# Substitutions in a minibinder against a PucR family regulator

The target is a PucR family transcriptional regulator ligand-binding domain-containing protein from Anaerostipes hadrus, possibly one domain of it: MPLTLNELYIQTKHQYHLSMIAGETGIDHIMNWVYVSEDSSTHDFLKGGELIITTGINCQDEASLYDFIETMIKSHTCGMILNTGKYILSEDITDSIKALCDKHNYPLIEMPWDVHIYEITRDYYNRIFMDTQKDTSITDAFLSFIEEDSLHHYDALRILEDNHFEKEDCYEIALIKCKWKKN

The starting design is a 70-residue minibinder: MKERSMNARVRQFENVDSTDEEVLYELILEARGLSPDDVELVASSVFRFKGEDDPIIYVFVLRRKKRRRQ

The predicted pose of the binder on its target:
């Protein structure tokens, strides 16, 4: 089952103090990536299905915030988290902005400034990798046998046995570090 | 005290210029001298990090097929 924005929201709203502001009807959108964006110039890199996280530093007036959100909706992103309390405030999220999100079923979520944007972004990247690649717990279990510390081998063997991997089979593990990041 | 581990061999590849998973899979087969008919991909994961110069890290687990050879 693919990861939805609702699953992330429910799992983490208490940890990151998230509040649903508008667009709640779109919360079941499938989420495939998390992207920090501070202005609409990044829309050319969007493929659709991204959760957008922003501080609002480059969209501090109502017109620019409205245009930013509208651009992200048109790029088929699945929703947005606004990190409020420094560059934009809760009251800067006007009824016009909420109506735009409601019209398009576009979840708009508020996160207070005491939550660091880096922290939630890293957490969500890890959750997407683990859920999109249902194999992450399996690959981690296999990688645990490379470690000299055997304290985790019992848990790893249980995971592998539960997923029908026989310990008598021969496995080849490749760890590939790709240096290339275009643009 | 050592716990019995899986029969697994690890190979690390550094500075790989491709993120095409088919190319990476073929790279593994060539480096290990494996035929695609003799193995199956049983798990894979990818780690992507947001930031300057972030690497993309792939993990592939292949299982050698059980064959009855006389």
């Amino acid at each position: 089952m693919p990861l939805t924005l609702n699953e992330l929201y429910i799992q983490t709203k208490h940890q990151y103090h998230l509040s649903m502001i508008a667009g709640e009807t779109g919360i079941d959108h499938i989420m495939n990536w998390v992207y920090v964006s501070e202005d609409s110039s990044t829309h050319d890199f969007l493929k659709g299905g991204e959760l957008i996280i922003t501080t609002g530093i480059n969209c501090q007036d109502e017109a620019s915030l409205y245009d930013f959100i509208e651009t992200m909706i048109k790029s088929h992103t699945c929703g947005m988290i606004l990190n409020t309390g420094k560059y934009i405030l809760s009251e800067d999220i006007t009824d016009s902005i909420k109506a735009l999100c409601d019209k398009h079923n576009y979840p708009l979520i508020e996160m207070p400034w005491d939550v660091h944007i880096y922290e939630i972004t890293r957490d969500y990247y890890n959750r997407i990798f683990m859920d999109t690649q249902k194999d992450t717990s399996i690959t981690d279990a296999f990688l645990s046998f490379i470690e000299e510390d055997s304290l985790h081998h019992y848990d790893a063997l249980r995971i592998l046995e539960d997923n029908h991997f026989e310990k008598e089979d021969c496995y080849e593990i490749a760890l590939i570090k790709c240096k290339w990041k275009k643009n | 005290m050592k716990e019995r581990s899986m029969n697994a061999r690890v190979r690390q590849f550094e500075n790989v210029d491709s993120t095409d998973e088919e190319v990476l899979y073929e790279l593994i087969l060539e480096a290990r001298g494996l035929s695609p008919d003799d193995v199956e991909l049983v798990a894979s994961s990818v780690f992507r990090f947001k930031g300057e110069d972030d690497p993309i890290i792939y993990v592939f687990v292949l299982r050698r097929k059980k064959r009855r050879r006389q």

Binder strands 1 and 3 pair with opposite edges of the target strand running from C170 to C178. Binder helix 1 lies against A174, I176 and C178, while strand 2 meets the target helix around T139. Residues numbered above 70 belong to the target, and lower numbers belong to the binder unless marked otherwise. The parent is the best design so far.

All structures and binding effects here are computed, not measured.

1. What do F49L, F60D and L62K do to the starting design? They are predicted to be very harmful. In the parent, F60 and L62 of strand 3 make backbone hydrogen bonds with A174 and E172, and the F60 ring rests on I176. Loop residue F49 has no lasting contact. The candidate cannot be placed reliably on the target. A charge beside hydrophobic I176 is a plausible cause, though no substitution is tested alone.

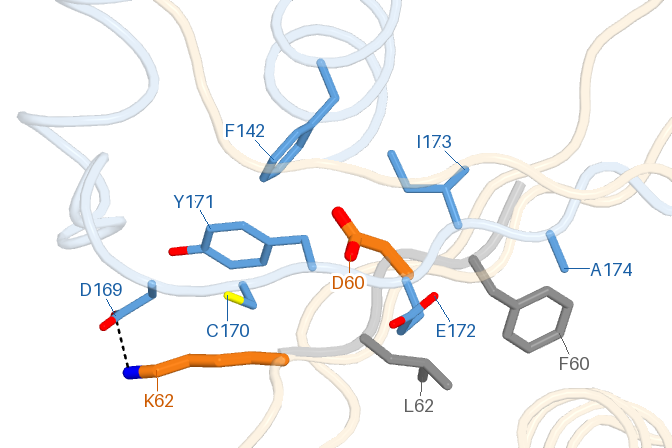
F60D and L62K near target E172, I173 and A174, with old side chains gray, new ones orange and target residues blue. Throughout, dashed lines are the polar contacts of just the one model drawn; the text goes by what most predictions agree on, which may be fewer bonds.

2. How do the loop substitutions E3Q and D17E fare? The pair is predicted to be harmless, and the parent stays. Position 3 only grazes the target in either form. E17 keeps the salt bridge that D17 makes with K179 and adds some packing there, so either acid seems to serve.

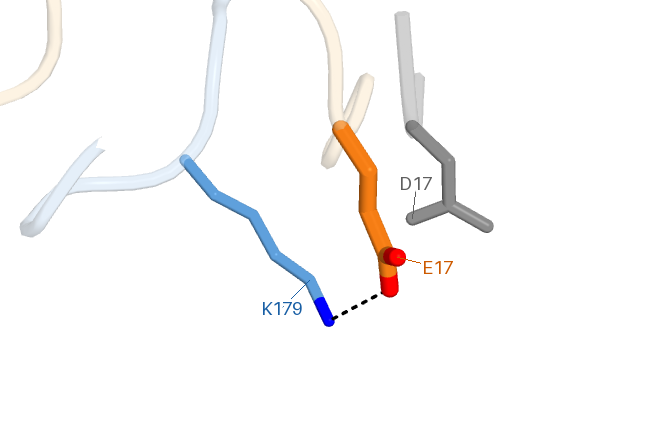
D17E beside target K179.

3. What follows from R48F in strand 2? It is predicted to be harmless, but is not kept. R48 lies against target W33, whereas the phenylalanine finds no steady partner. The W33 contact therefore appears dispensable.

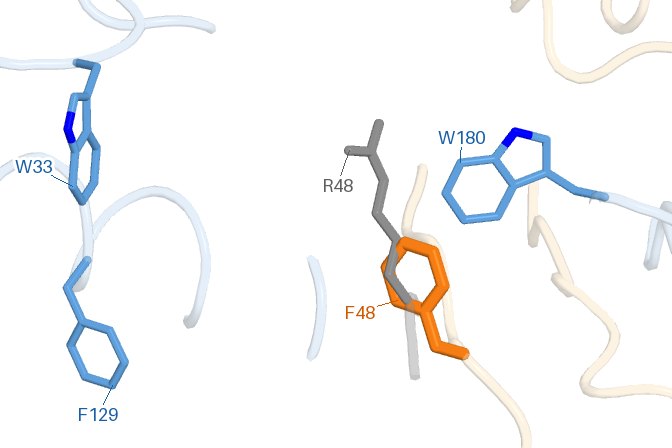
R48F with target W33, F129 and W180.

4. How does a candidate with M6R and Y58Q compare? The combination is predicted to be harmful. Loop residue M6 nestles among F145, L157, L160, K167 and Y171, a largely hydrophobic patch that arginine fails to engage. In strand 3, Q58 keeps the backbone bond to I176 but lacks the tyrosine's packing against C178. Either loss could account for the decline.

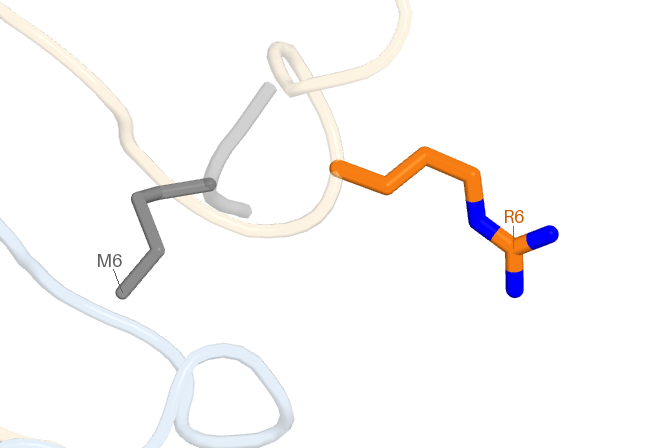
M6R, with the old binder laid onto the new pose and no target residue near enough to draw.

5. What happens with V59R in strand 3? This substitution is predicted to be harmless, leaving the parent in place. Like valine, arginine touches T139 and L143, and it also reaches L175 and forms a salt bridge with D140. Its aliphatic stem probably stands in for valine, though the added charge pair brings no net gain.

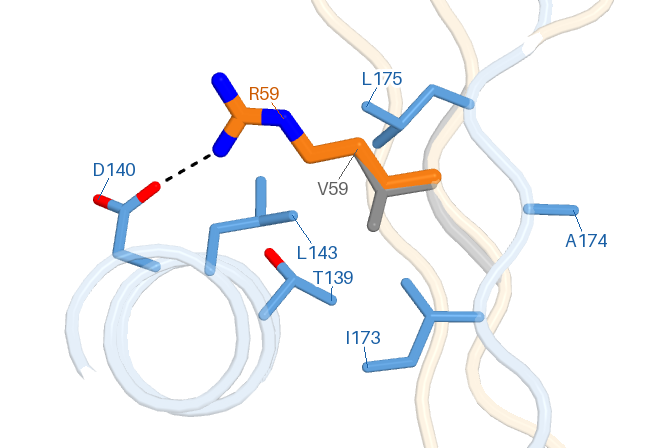
V59R among target T139, D140, L143 and L175.

6. What is the effect of F13S, L34P and R64I? Together they are predicted to be harmless, and none is carried forward. S13 in strand 1 gives up packing against A174 and I176, I64 in strand 3 gives up the E172 salt bridge, and P34 loses a faint loop contact with E172. The backbone bonds at 13 and 64 survive, and a new salt bridge from R11 to E172 may compensate.

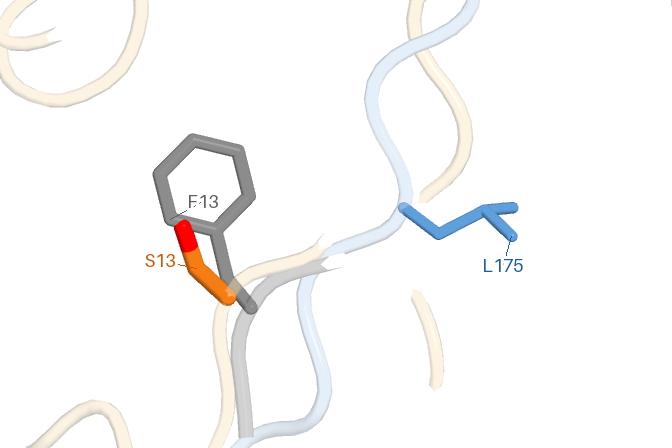
F13S near target L175, with the old binder laid onto the new pose.

7. Where do E14D, L24E and L62Q lead? This set is predicted to be harmful. In the parent, E14 of strand 1 pairs with K177, L24 of helix 1 covers I176 and C178, and L62 bonds to the E172 backbone. No dependable pose emerges for the candidate. An acid at the nonpolar site of L24 is one suspect, but the other two substitutions cannot be cleared.

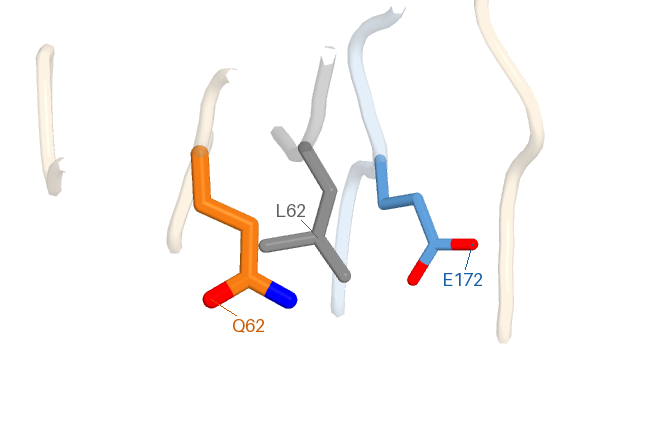
L62Q beside target E172.

8. What about K50P and Y58F? They are predicted to be harmless, and the parent is retained. Loop position 50 has no stable contact before or after. F58 preserves both the backbone bond to I176 and the packing against C178, suggesting that the tyrosine hydroxyl contributes little.

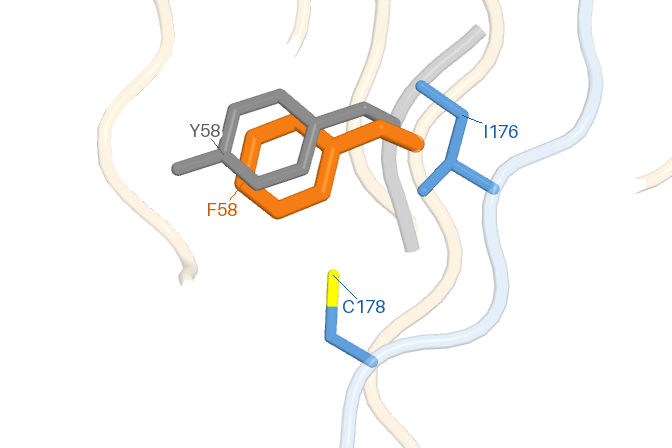
Y58F with target I176 and C178.

9. How does the design respond to A43K, V59L and V61F? The trio is predicted to be harmful. In the parent, A43 of strand 2 touches I138, while in strand 3 V59 meets T139 and L143, and V61 meets F142 and I173. The candidate's placement is uncertain, so crowding by larger side chains is only an inference. Since position 59 accepts arginine, suspicion falls more on 43 and 61.

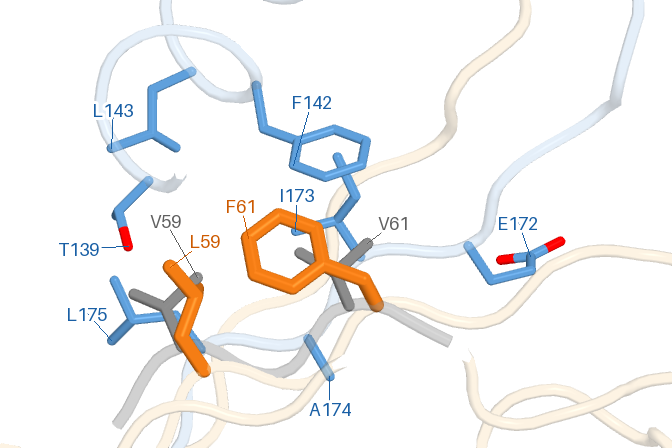
V61F and V59L near target T139, F142, L143 and I173.

10. What does T19R do in the loop before helix 1? It is predicted to be helpful, and this candidate becomes the parent. Arginine retains threonine's contact with C178 and adds a hydrogen bond to the K179 backbone. Its longer reach may explain the gain, although other contacts change too: F47 picks up F129 and D131, and D17 loses its salt bridge with K179.

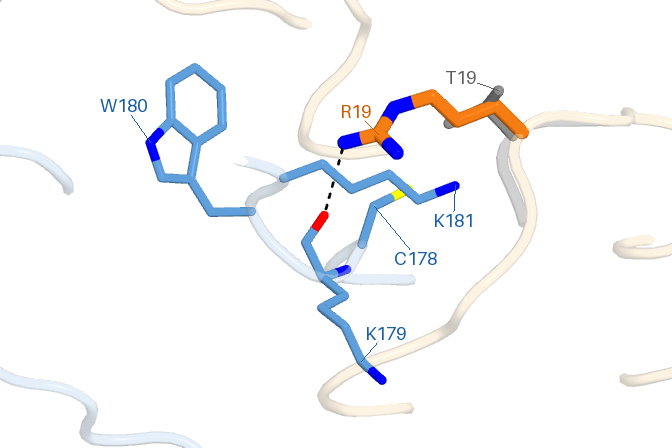
T19R near target C178, K179 and W180, with the old binder laid onto the new pose.

11. What comes of F13R and E14L in strand 1? These substitutions are predicted to be harmful. F13 covers A174 and I176 and bonds to the backbone of L175 and K177, while E14 pairs with K177 and touches target K47. Neither replacement holds a contact, the binder shifts, and M6 leaves F145, L157 and L160. Serine at 13 is tolerated in candidate 6, so the arginine or the loss of E14 seems a likelier cause than the missing ring alone.

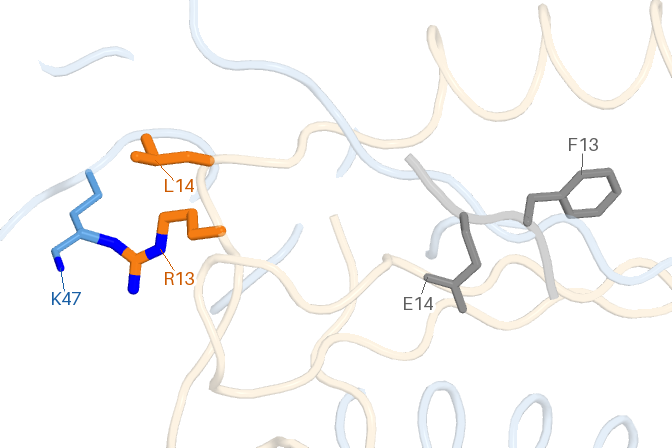
F13R and E14L with target K47, the old binder laid onto the new pose.

12. How do S44L and P55Y turn out? The pair is predicted to be harmful. S44 in strand 2 makes a backbone hydrogen bond to D135, whereas leucine only brushes D135 and T139. Loop position 55 trades a glancing contact with C178 for packing against K177. The binder also moves, and V16 loses its backbone bond with K179. These lost bonds may outweigh the new packing.

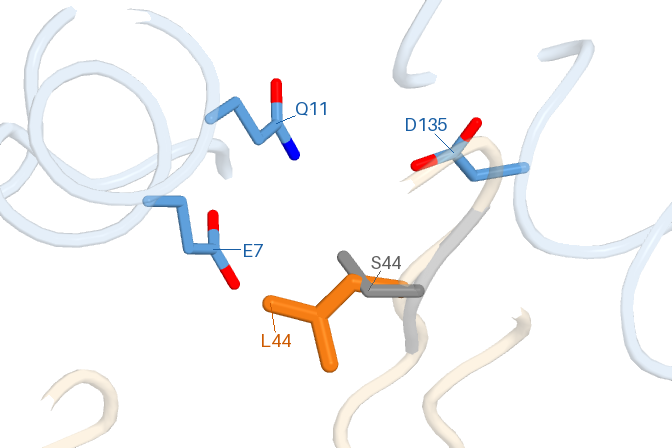
S44L near target residues E7, Q11 and D135, with the old binder laid onto the new pose.

13. What results from Q12T, E22N and F47R? They are predicted to be helpful, and all three join the parent. In strand 1, T12 keeps L175 and exchanges target F45 for K177. In helix 1, where E22 has no steady partner, N22 lies against target H29 and I30 and bonds to the latter's backbone. In strand 2, R47 replaces packing against F129, D131 and T136 with a salt bridge to D140. The new polar contacts plausibly matter, even as R19 loses its bond to K179, but the credit cannot be divided.

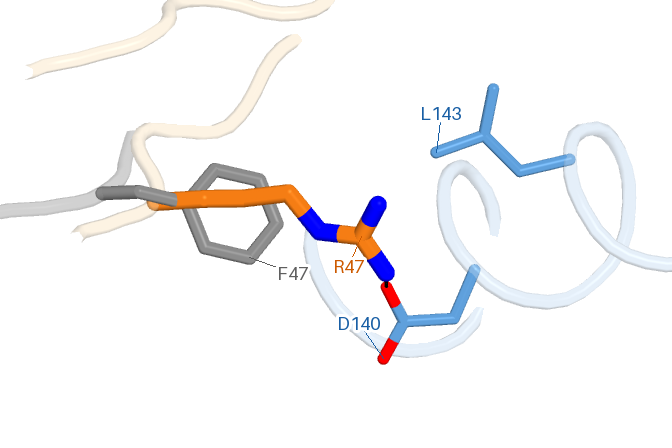
F47R with target D140 and L143, the old binder laid onto the new pose.

14. How does a candidate with E21P and L34F fare? The change is predicted to be helpful, and both substitutions are kept. E21 touches target I30, while P21 extends across target I30, N32 and G49. Proline often suits the first turn of a helix, and here it may steady helix 1 while adding packing. F34 rests on E172 just as leucine does, but may share in the gain.

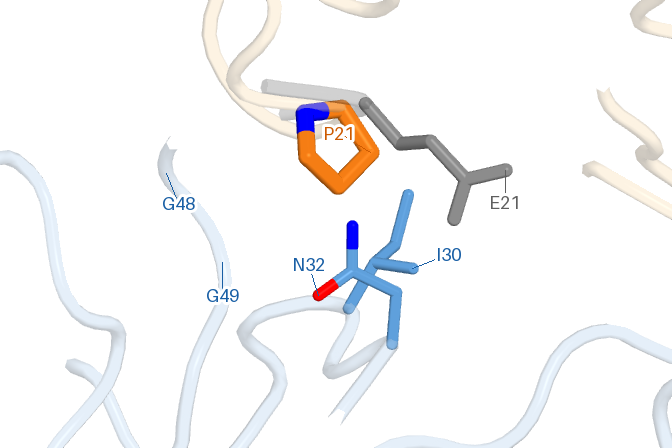
E21P among target residues I30, N32, G48 and G49.

15. What do P55Y, V59I and R64V bring? They are predicted to be harmless, and the parent stands. Y55 skims C178, as proline does, and also W180. I59 keeps the contacts with T139, L143 and L175. V64 holds on to C170 but drops the E172 salt bridge, which again looks optional. Tolerance of P55Y points toward S44L as the trouble in candidate 12, although the surrounding sequence differs.

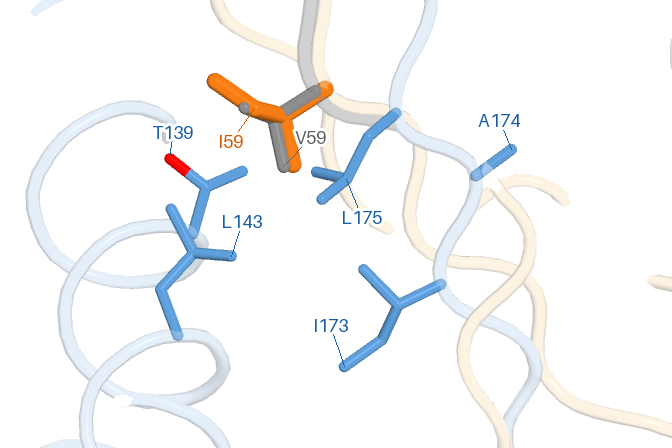
V59I near target T139, L143 and L175.

The best design is candidate 14, which carries Q12T, T19R, E21P, E22N, L34F and F47R. It has a confidently modelled interface and is predicted to be far better than the start: MKERSMNARVRTFENVDSRDPNVLYELILEARGFSPDDVELVASSVRRFKGEDDPIIYVFVLRRKKRRRQ

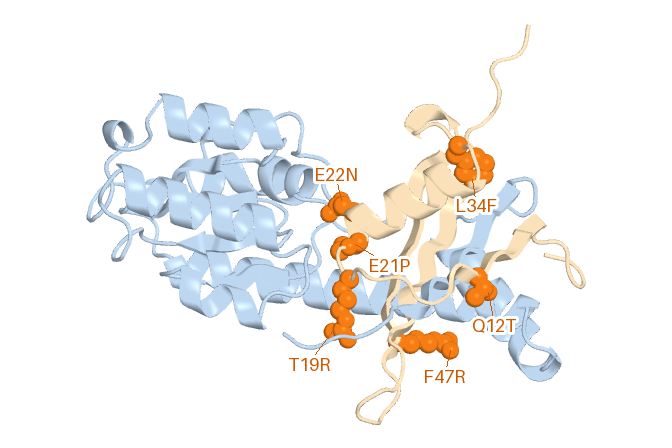
The final complex, with the target pale blue, the binder pale orange and side chains that differ from the start as orange spheres.

The predictions favor a binder whose strands 1 and 3 pair along both edges of target C170 to C178, supported by nonpolar side chains. These include methionine at 6, leucine at 24, aromatic rings at 58 and 60, and compact residues at 43 and 61. They also favor arginine at 19 and, as groups, T12 with N22 and R47, and P21 with F34. These groups add a salt bridge to D140 and seat the start of helix 1 on the target loop around I30.

Positions 17, 48, 59 and 64 appear permissive. The predictions disfavor candidates that put charges at 6, 13, 24 or 60, polar residues at 62, or more bulk at 43, 44 or 61, as well as those that replace E14 or remove the ring at 58. Each of these warnings rests on substitutions made in combination.